Target, a bacterial macro domain-containing protein: MGENEIFVFGSNVNGYHGGGAARFAMNNFGAVWGNGEGLQGSSYAIPTMEGLDNMQNAVKRFYLFARAHENYKFYVTPIACGIAGYKPEEIAPMFLEIAHLDNVFLPLSFWKVLTDKMLQL

Starting binder, a 68-residue minibinder: MKLTNKDLKKAFRKLKSRGDESAREAAAALIRVLAEAMEEGGGDEPFADEIEVKDPKDAEILKALLSQ

Co-folded model of the target and the binder:
Amino acid sequence: MGENEIFVFGSNVNGYHGGGAARFAMNNFGAVWGNGEGLQGSSYAIPTMEGLDNMQNAVKRFYLFARAHENYKFYVTPIACGIAGYKPEEIAPMFLEIAHLDNVFLPLSFWKVLTDKMLQL
Amino acid sequence: MKLTNKDLKKAFRKLKSRGDESAREAAAALIRVLAEAMEEGGGDEPFADEIEVKDPKDAEILKALLSQ
């Protein structure tokens, strides 16, 4: 990934990047042990282990950050759908407003969920 | 036809603003395209490039949506 390309991953609030996407971000994109939210190296941590309400607030903070930083491209993993154990149907709706940002790239699985829910074919 | 990330965002916005029968047909076409792309192994990868619309009928429907 390039210098302004940001790997977005799910984290616990304490930044204990010991497994899953968090470990991958630490090994490859400069994520920082002990830093559980926000830009770190070429990565961005979203806290996912503190319940859905707290996660939605963290995703909103990510939205505001991404909207304010148009020079970055954010490549979003299916956050909370690995170790945290949520299904895309539970998480993708949090990304509805984010999907419209030109500099944020969601997984296809999230796009399918958003399209399914929007139209109720 | 190739559906880029920019095309997908444009299509999604157009569908969100409409509720008619042709919008429902276009949404179904989009869901088929996304499902096929996910089956080819791209479901967990960020969609940043393009995916192929293989069914010519789906391509026609999506082109019509994007031209509105």

The binder's two helices lie against the target's C-terminal region, with F12 of the binder meeting target L96, H100, W111, L114 and M118. A binder loop runs past target Y75, P78 and F105 to S109. All structures and binding outcomes here are computational predictions, untested in the lab.

## Step 1: D49L

Binder D49, in the loop, has no steady target contact. With leucine there, predicted affinity increases, and the replacement enters the baseline. L49 packs against target L108, plausibly covering a hydrophobic surface that aspartate suits poorly. The loop loses some backbone hydrogen bonds, while binder N5 gains bonds to target W111 and the L106 backbone.

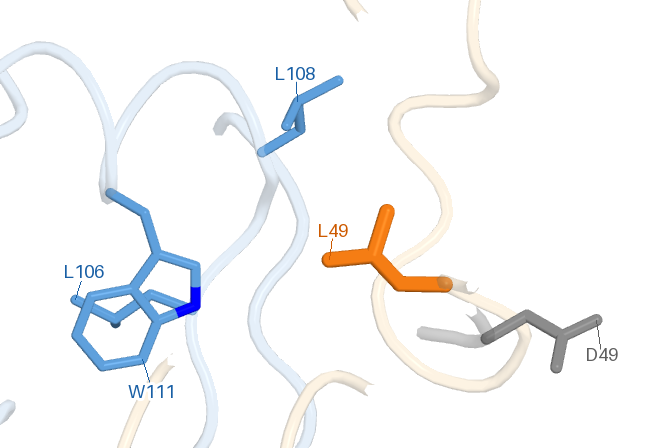
D49L, with the old side chain in gray laid onto the new pose, the new one in orange, and target L106, L108 and W111 in blue. Only one of the repeated predictions is pictured each time, with dashes for its possible hydrogen bonds; the description keeps to bonds found in a majority of the models.

## Step 2: I31L

In the binder's second helix, I31 rests on target T115 and L119. The modelled interaction is essentially unchanged, and the baseline stays. Leucine keeps L119 and trades T115 for K112 and D116, apparently an even exchange.

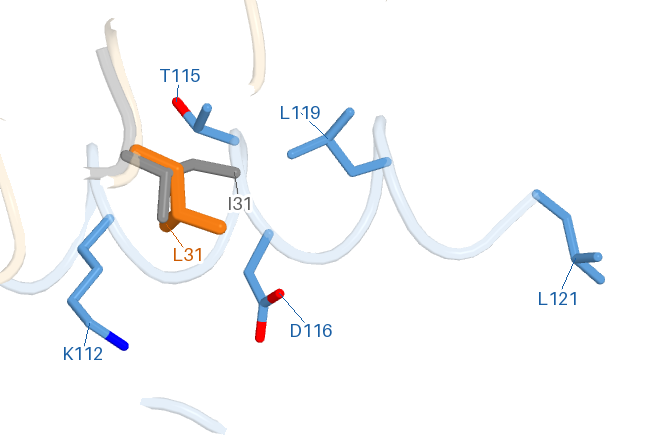
I31L beside target K112, T115, D116 and L119.

## Step 3: E45D

The binder's loop residue E45 only grazes target F24. Predicted affinity holds level, so the replacement is set aside. Aspartate makes no lasting contact, suggesting that this side chain contributes little.

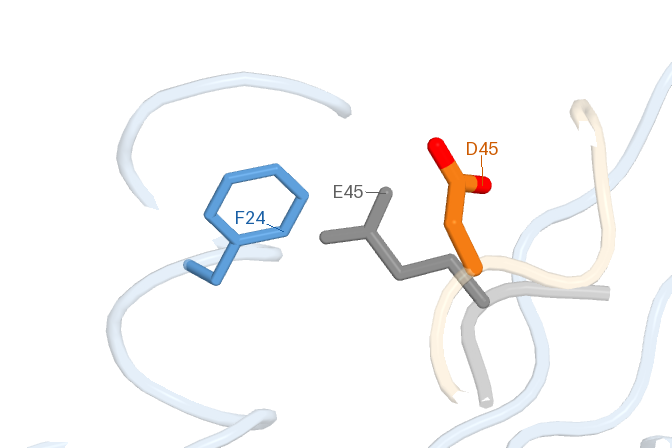
E45D near target F24.

## Step 4: R13N/I31L/E45D

The previous two replacements return alongside a change to binder R13, which forms a salt bridge with target D102. The trio outperforms in silico and becomes the baseline. N13 hydrogen-bonds to the target's A99 backbone, L31 contacts D116 and L119, and D45 stays free. Since I31L and E45D were each neutral, R13N is the likeliest contributor, though it may depend on their company.

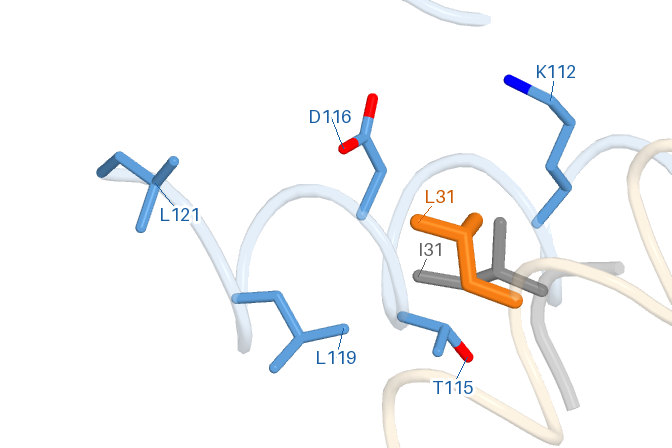
I31L among target K112, T115, D116 and L119.

## Step 5: F47Y/L49E

Binder F47 sits against target M1, F7, F29 and Y75, while L49 covers L108. The predicted loss is large. Tyrosine keeps all those partners but F29, and glutamate gives up L108 and lies near target E5. Charge repulsion and lost hydrophobic contact are plausible causes, but the tyrosine may share the blame.

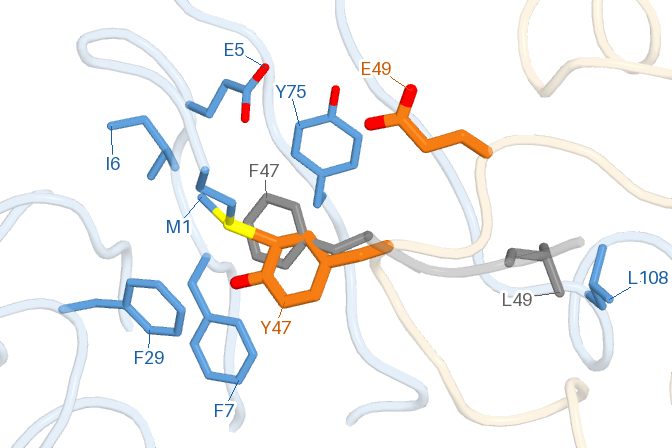
F47Y/L49E with target M1, E5, F7, F29, Y75 and L108.

## Step 6: L8N

L8, in the binder's first helix, leans on target W111. This variant is less likely to bind, by the model. Asparagine still reaches the tryptophan, but a polar amide is probably a poorer partner for its ring.

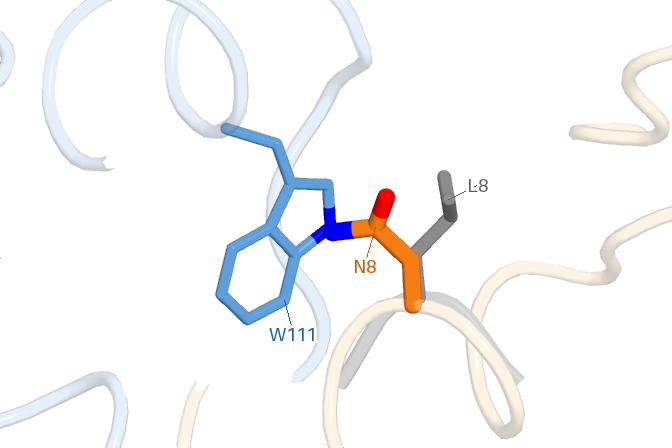
L8N against target W111.

## Step 7: L30I/L31M

Binder L30 touches target T115, and L31 touches D116 and L119. The modelled interaction gets much weaker. I30 keeps its partner and M31 adds K112 and T115, so local contacts do not explain the drop. The first helix loses its contacts from F12 to target T115 and from N13 to A99, hinting that the helices sit differently.

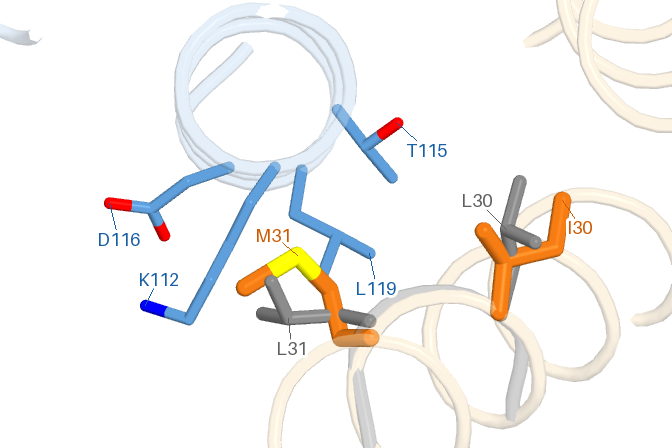
L30I/L31M facing target K112, T115, D116 and L119.

## Step 8: K16R/F47I

Binder K16 packs against target L96, and F47 against M1, F7, F29 and Y75. The result is a predicted gain, and both replacements join the baseline. R16 contacts L96 and H100, hydrogen-bonding to the backbone of the first and to the second as well. I47 retains only M1 and Y75. Arginine's reach and extra donors offer a reasonable explanation, although neither replacement is tested alone.

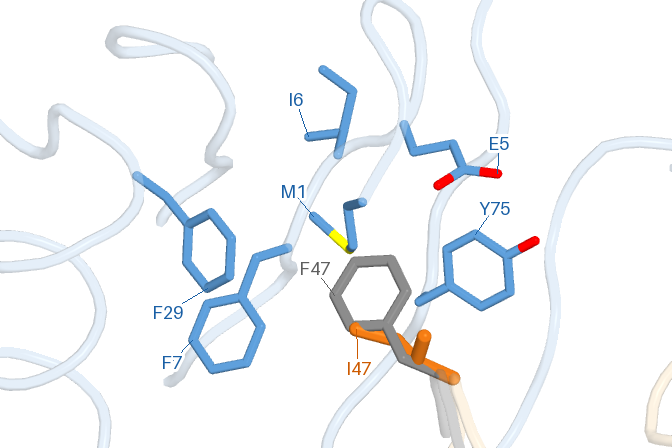
F47I with target M1, F7, F29 and Y75.

## Step 9: R24Q/A27G

Binder R24 and A27 both touch target L119, and R24 also hydrogen-bonds to its backbone. Predicted affinity decreases. Q24 and G27 hardly reach L119, and the bond disappears. Shorter side chains probably leave this end of the target helix uncovered, and glycine may also loosen the binder's helix.

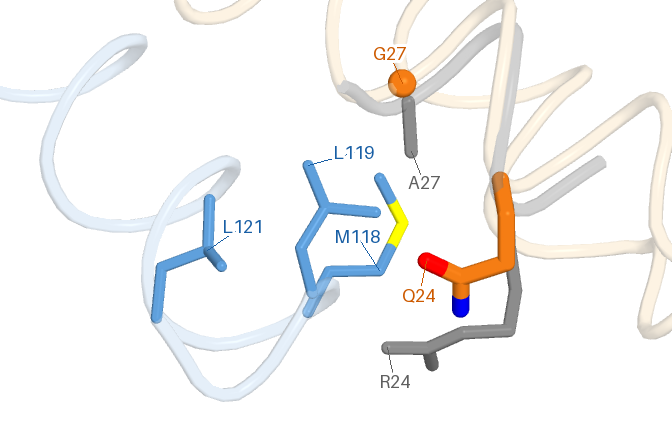
R24Q/A27G near target M118, L119 and L121.

## Step 10: K6A/N13D

Binder K6 lies on target F105, while N13 bonds to the A99 backbone. The pair underperforms in silico. Alanine only brushes F105. Aspartate lacks the amide donor for a backbone carbonyl and brings negative charge near target D102. Either change could account for the result.

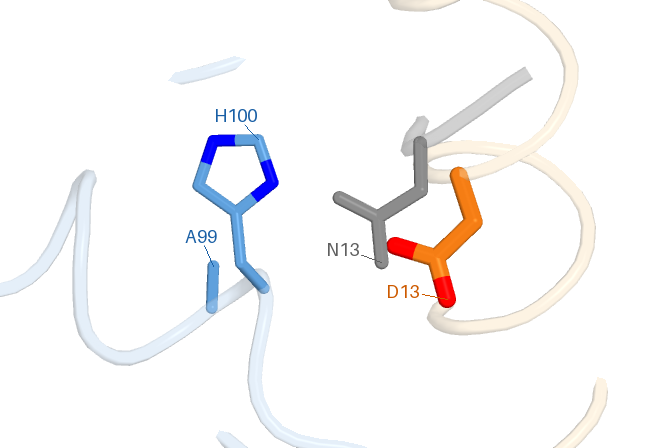
N13D beside target A99 and H100.

## Step 11: K6M/R16L

Binder K6 contacts target F105, and R16 both packs and hydrogen-bonds at L96 and H100. The modelled interaction weakens. Methionine preserves the F105 contact, while L16 touches H100 and M118 but makes neither hydrogen bond. That points tentatively to the value of polar bonding at position 16.

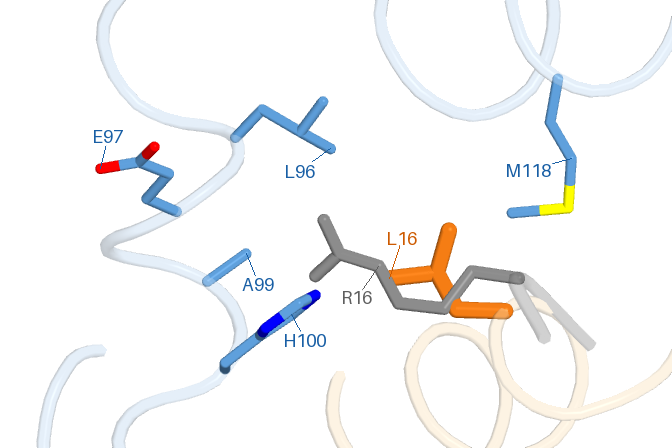
R16L with target L96, H100 and M118.

## Step 12: A35F/P46Y

Binder A35 scarcely meets target K112, whereas P46 nestles against Y75, V76 and T77. Predicted affinity falls sharply. F35 reaches K112, but Y46 leaves the proline's patch and forms a backbone hydrogen bond with target L108. Binder N5 also loses its bonds to L106 and W111. A rearranged loop may be responsible, though the added bulk at 35 could matter too.

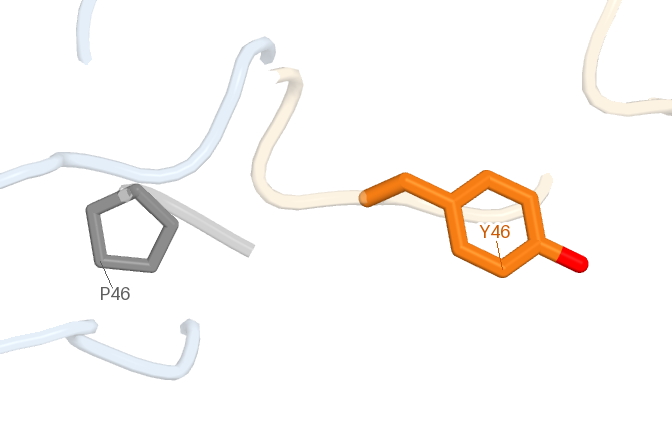
P46Y, with the old binder laid onto the new pose and no target residue close enough to draw.

## Step 13: A37Y

Binder A37 packs against target L108. By the model, binding becomes less likely. Tyrosine still touches L108, but binder L30 and L34 lose target T115, and M38 loses S109. The large ring probably nudges the second helix out of place.

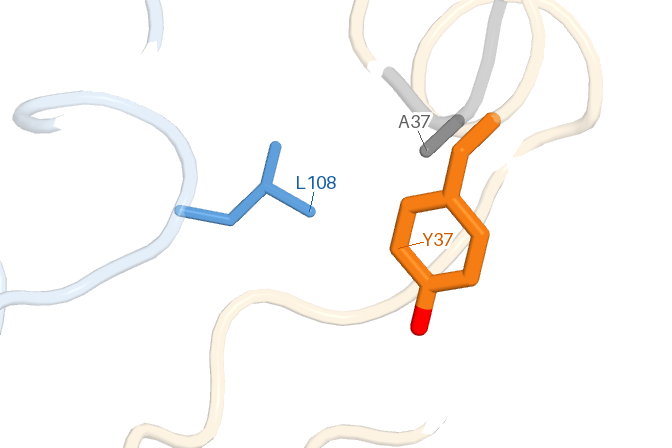
A37Y next to target L108.

## Step 14: N5D/P46V/I47F

Binder N5 lies on target F105 and bonds to W111 and the L106 backbone. P46 contacts Y75 through T77, and I47 contacts M1 and Y75. A large predicted loss follows. D5 keeps F105 but neither bond, V46 moves to L108, and F47 takes over the proline's patch. Binder D44 also loses its P78 contact and its bond to L108. The loop appears to have slipped, although its effect cannot be separated from that of N5D.

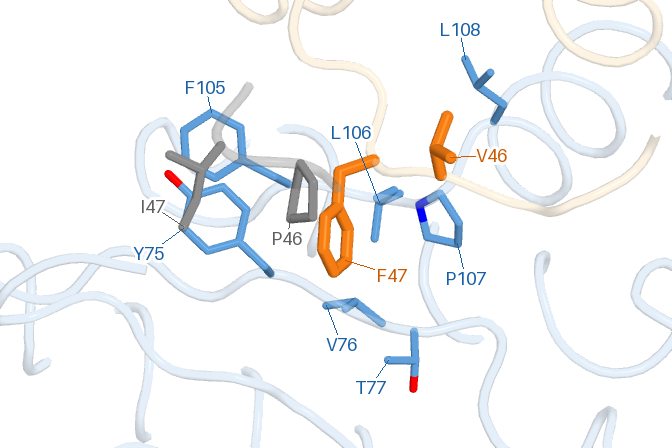
P46V/I47F, with the old binder laid onto the new pose, near target Y75, V76, T77 and L108.

## Step 15: K9Y/D44V/L49R

Binder K9 bonds to the target backbone at A99, L101 and V104. D44 bonds to L108 and S109, and L49 packs against L108. The variant underperforms badly in silico. The pose shifts, with Y9 resting on A99, H100 and W111, V44 out of contact, and R49 touching Y75 and forming a salt bridge with target E5. These new contacts seem unable to make up for two dismantled hydrogen-bond networks.

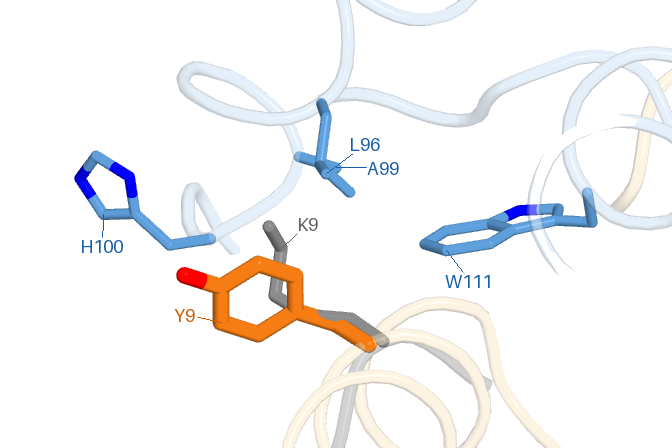
K9Y, with the old binder laid onto the new pose, beside target L96, A99, H100 and W111.

## Step 16: L8F

Binder L8 sits against target W111. The modelled interaction becomes far weaker. Phenylalanine still touches W111, so the contacts give no clear explanation. Taken with L8N, the result suggests that this position needs leucine's size and shape as well as its hydrophobicity.

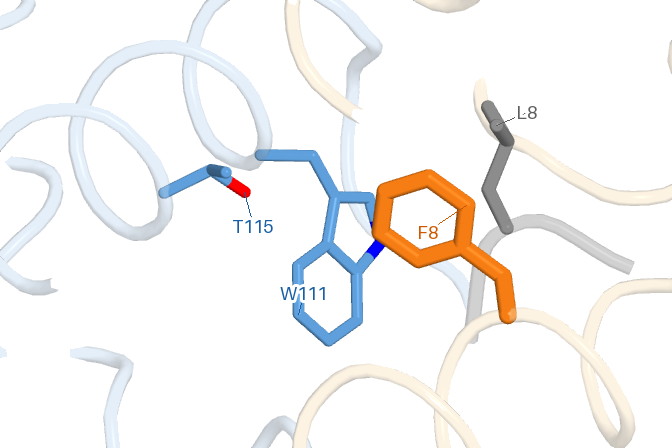
L8F near target W111 and T115.

## The resulting design and the site

The best design comes from step 8 and carries R13N/K16R/I31L/E45D/F47I/D49L. Its interface is confidently modelled, and its predicted affinity is far above that of the starting binder.

Final sequence: MKLTNKDLKKAFNKLRSRGDESAREAAAALLRVLAEAMEEGGGDDPIALEIEVKDPKDAEILKALLSQ

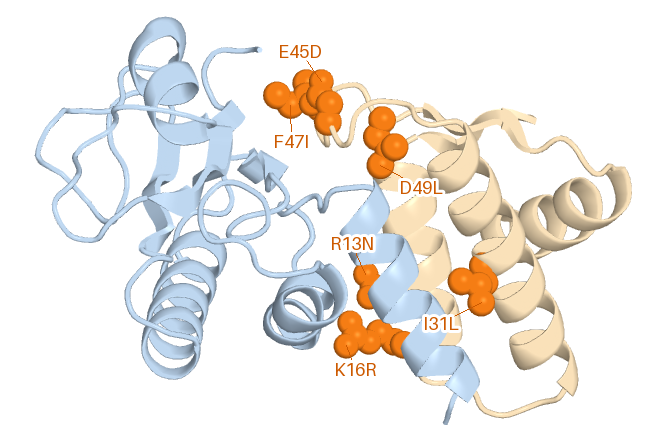
The final complex, with the target in pale blue, the binder in pale orange and the replaced side chains as orange spheres.

The predictions favor a hydrophobic center on the target's C-terminal helices. Binder L8 meets W111, F12 spans L96, W111, L114 and M118, and L30, L31 and L34 follow the helix from W111 to L119. F12 and L34 are never varied, so their importance is inferred from contacts. Target L108 is best covered by a small residue at binder position 37 and leucine at 49.

Around that center, the model prefers polar side chains that reach the target's backbone: N5 to L106, K9 to A99, L101 and V104, N13 to A99, R16 to L96, R24 to L119, and D44 to L108 and S109. In the binder loop, it favors P46 followed by a hydrophobic residue against target Y75. Much of this evidence comes from combined replacements.

The predictions argue against aromatic bulk at binder positions 8 and 37, a polar residue at 8, and giving up the proline or the hydrogen-bonding side chains. They also disfavor acidic residues at 13 and 49, which lie near the target's D102 and E5.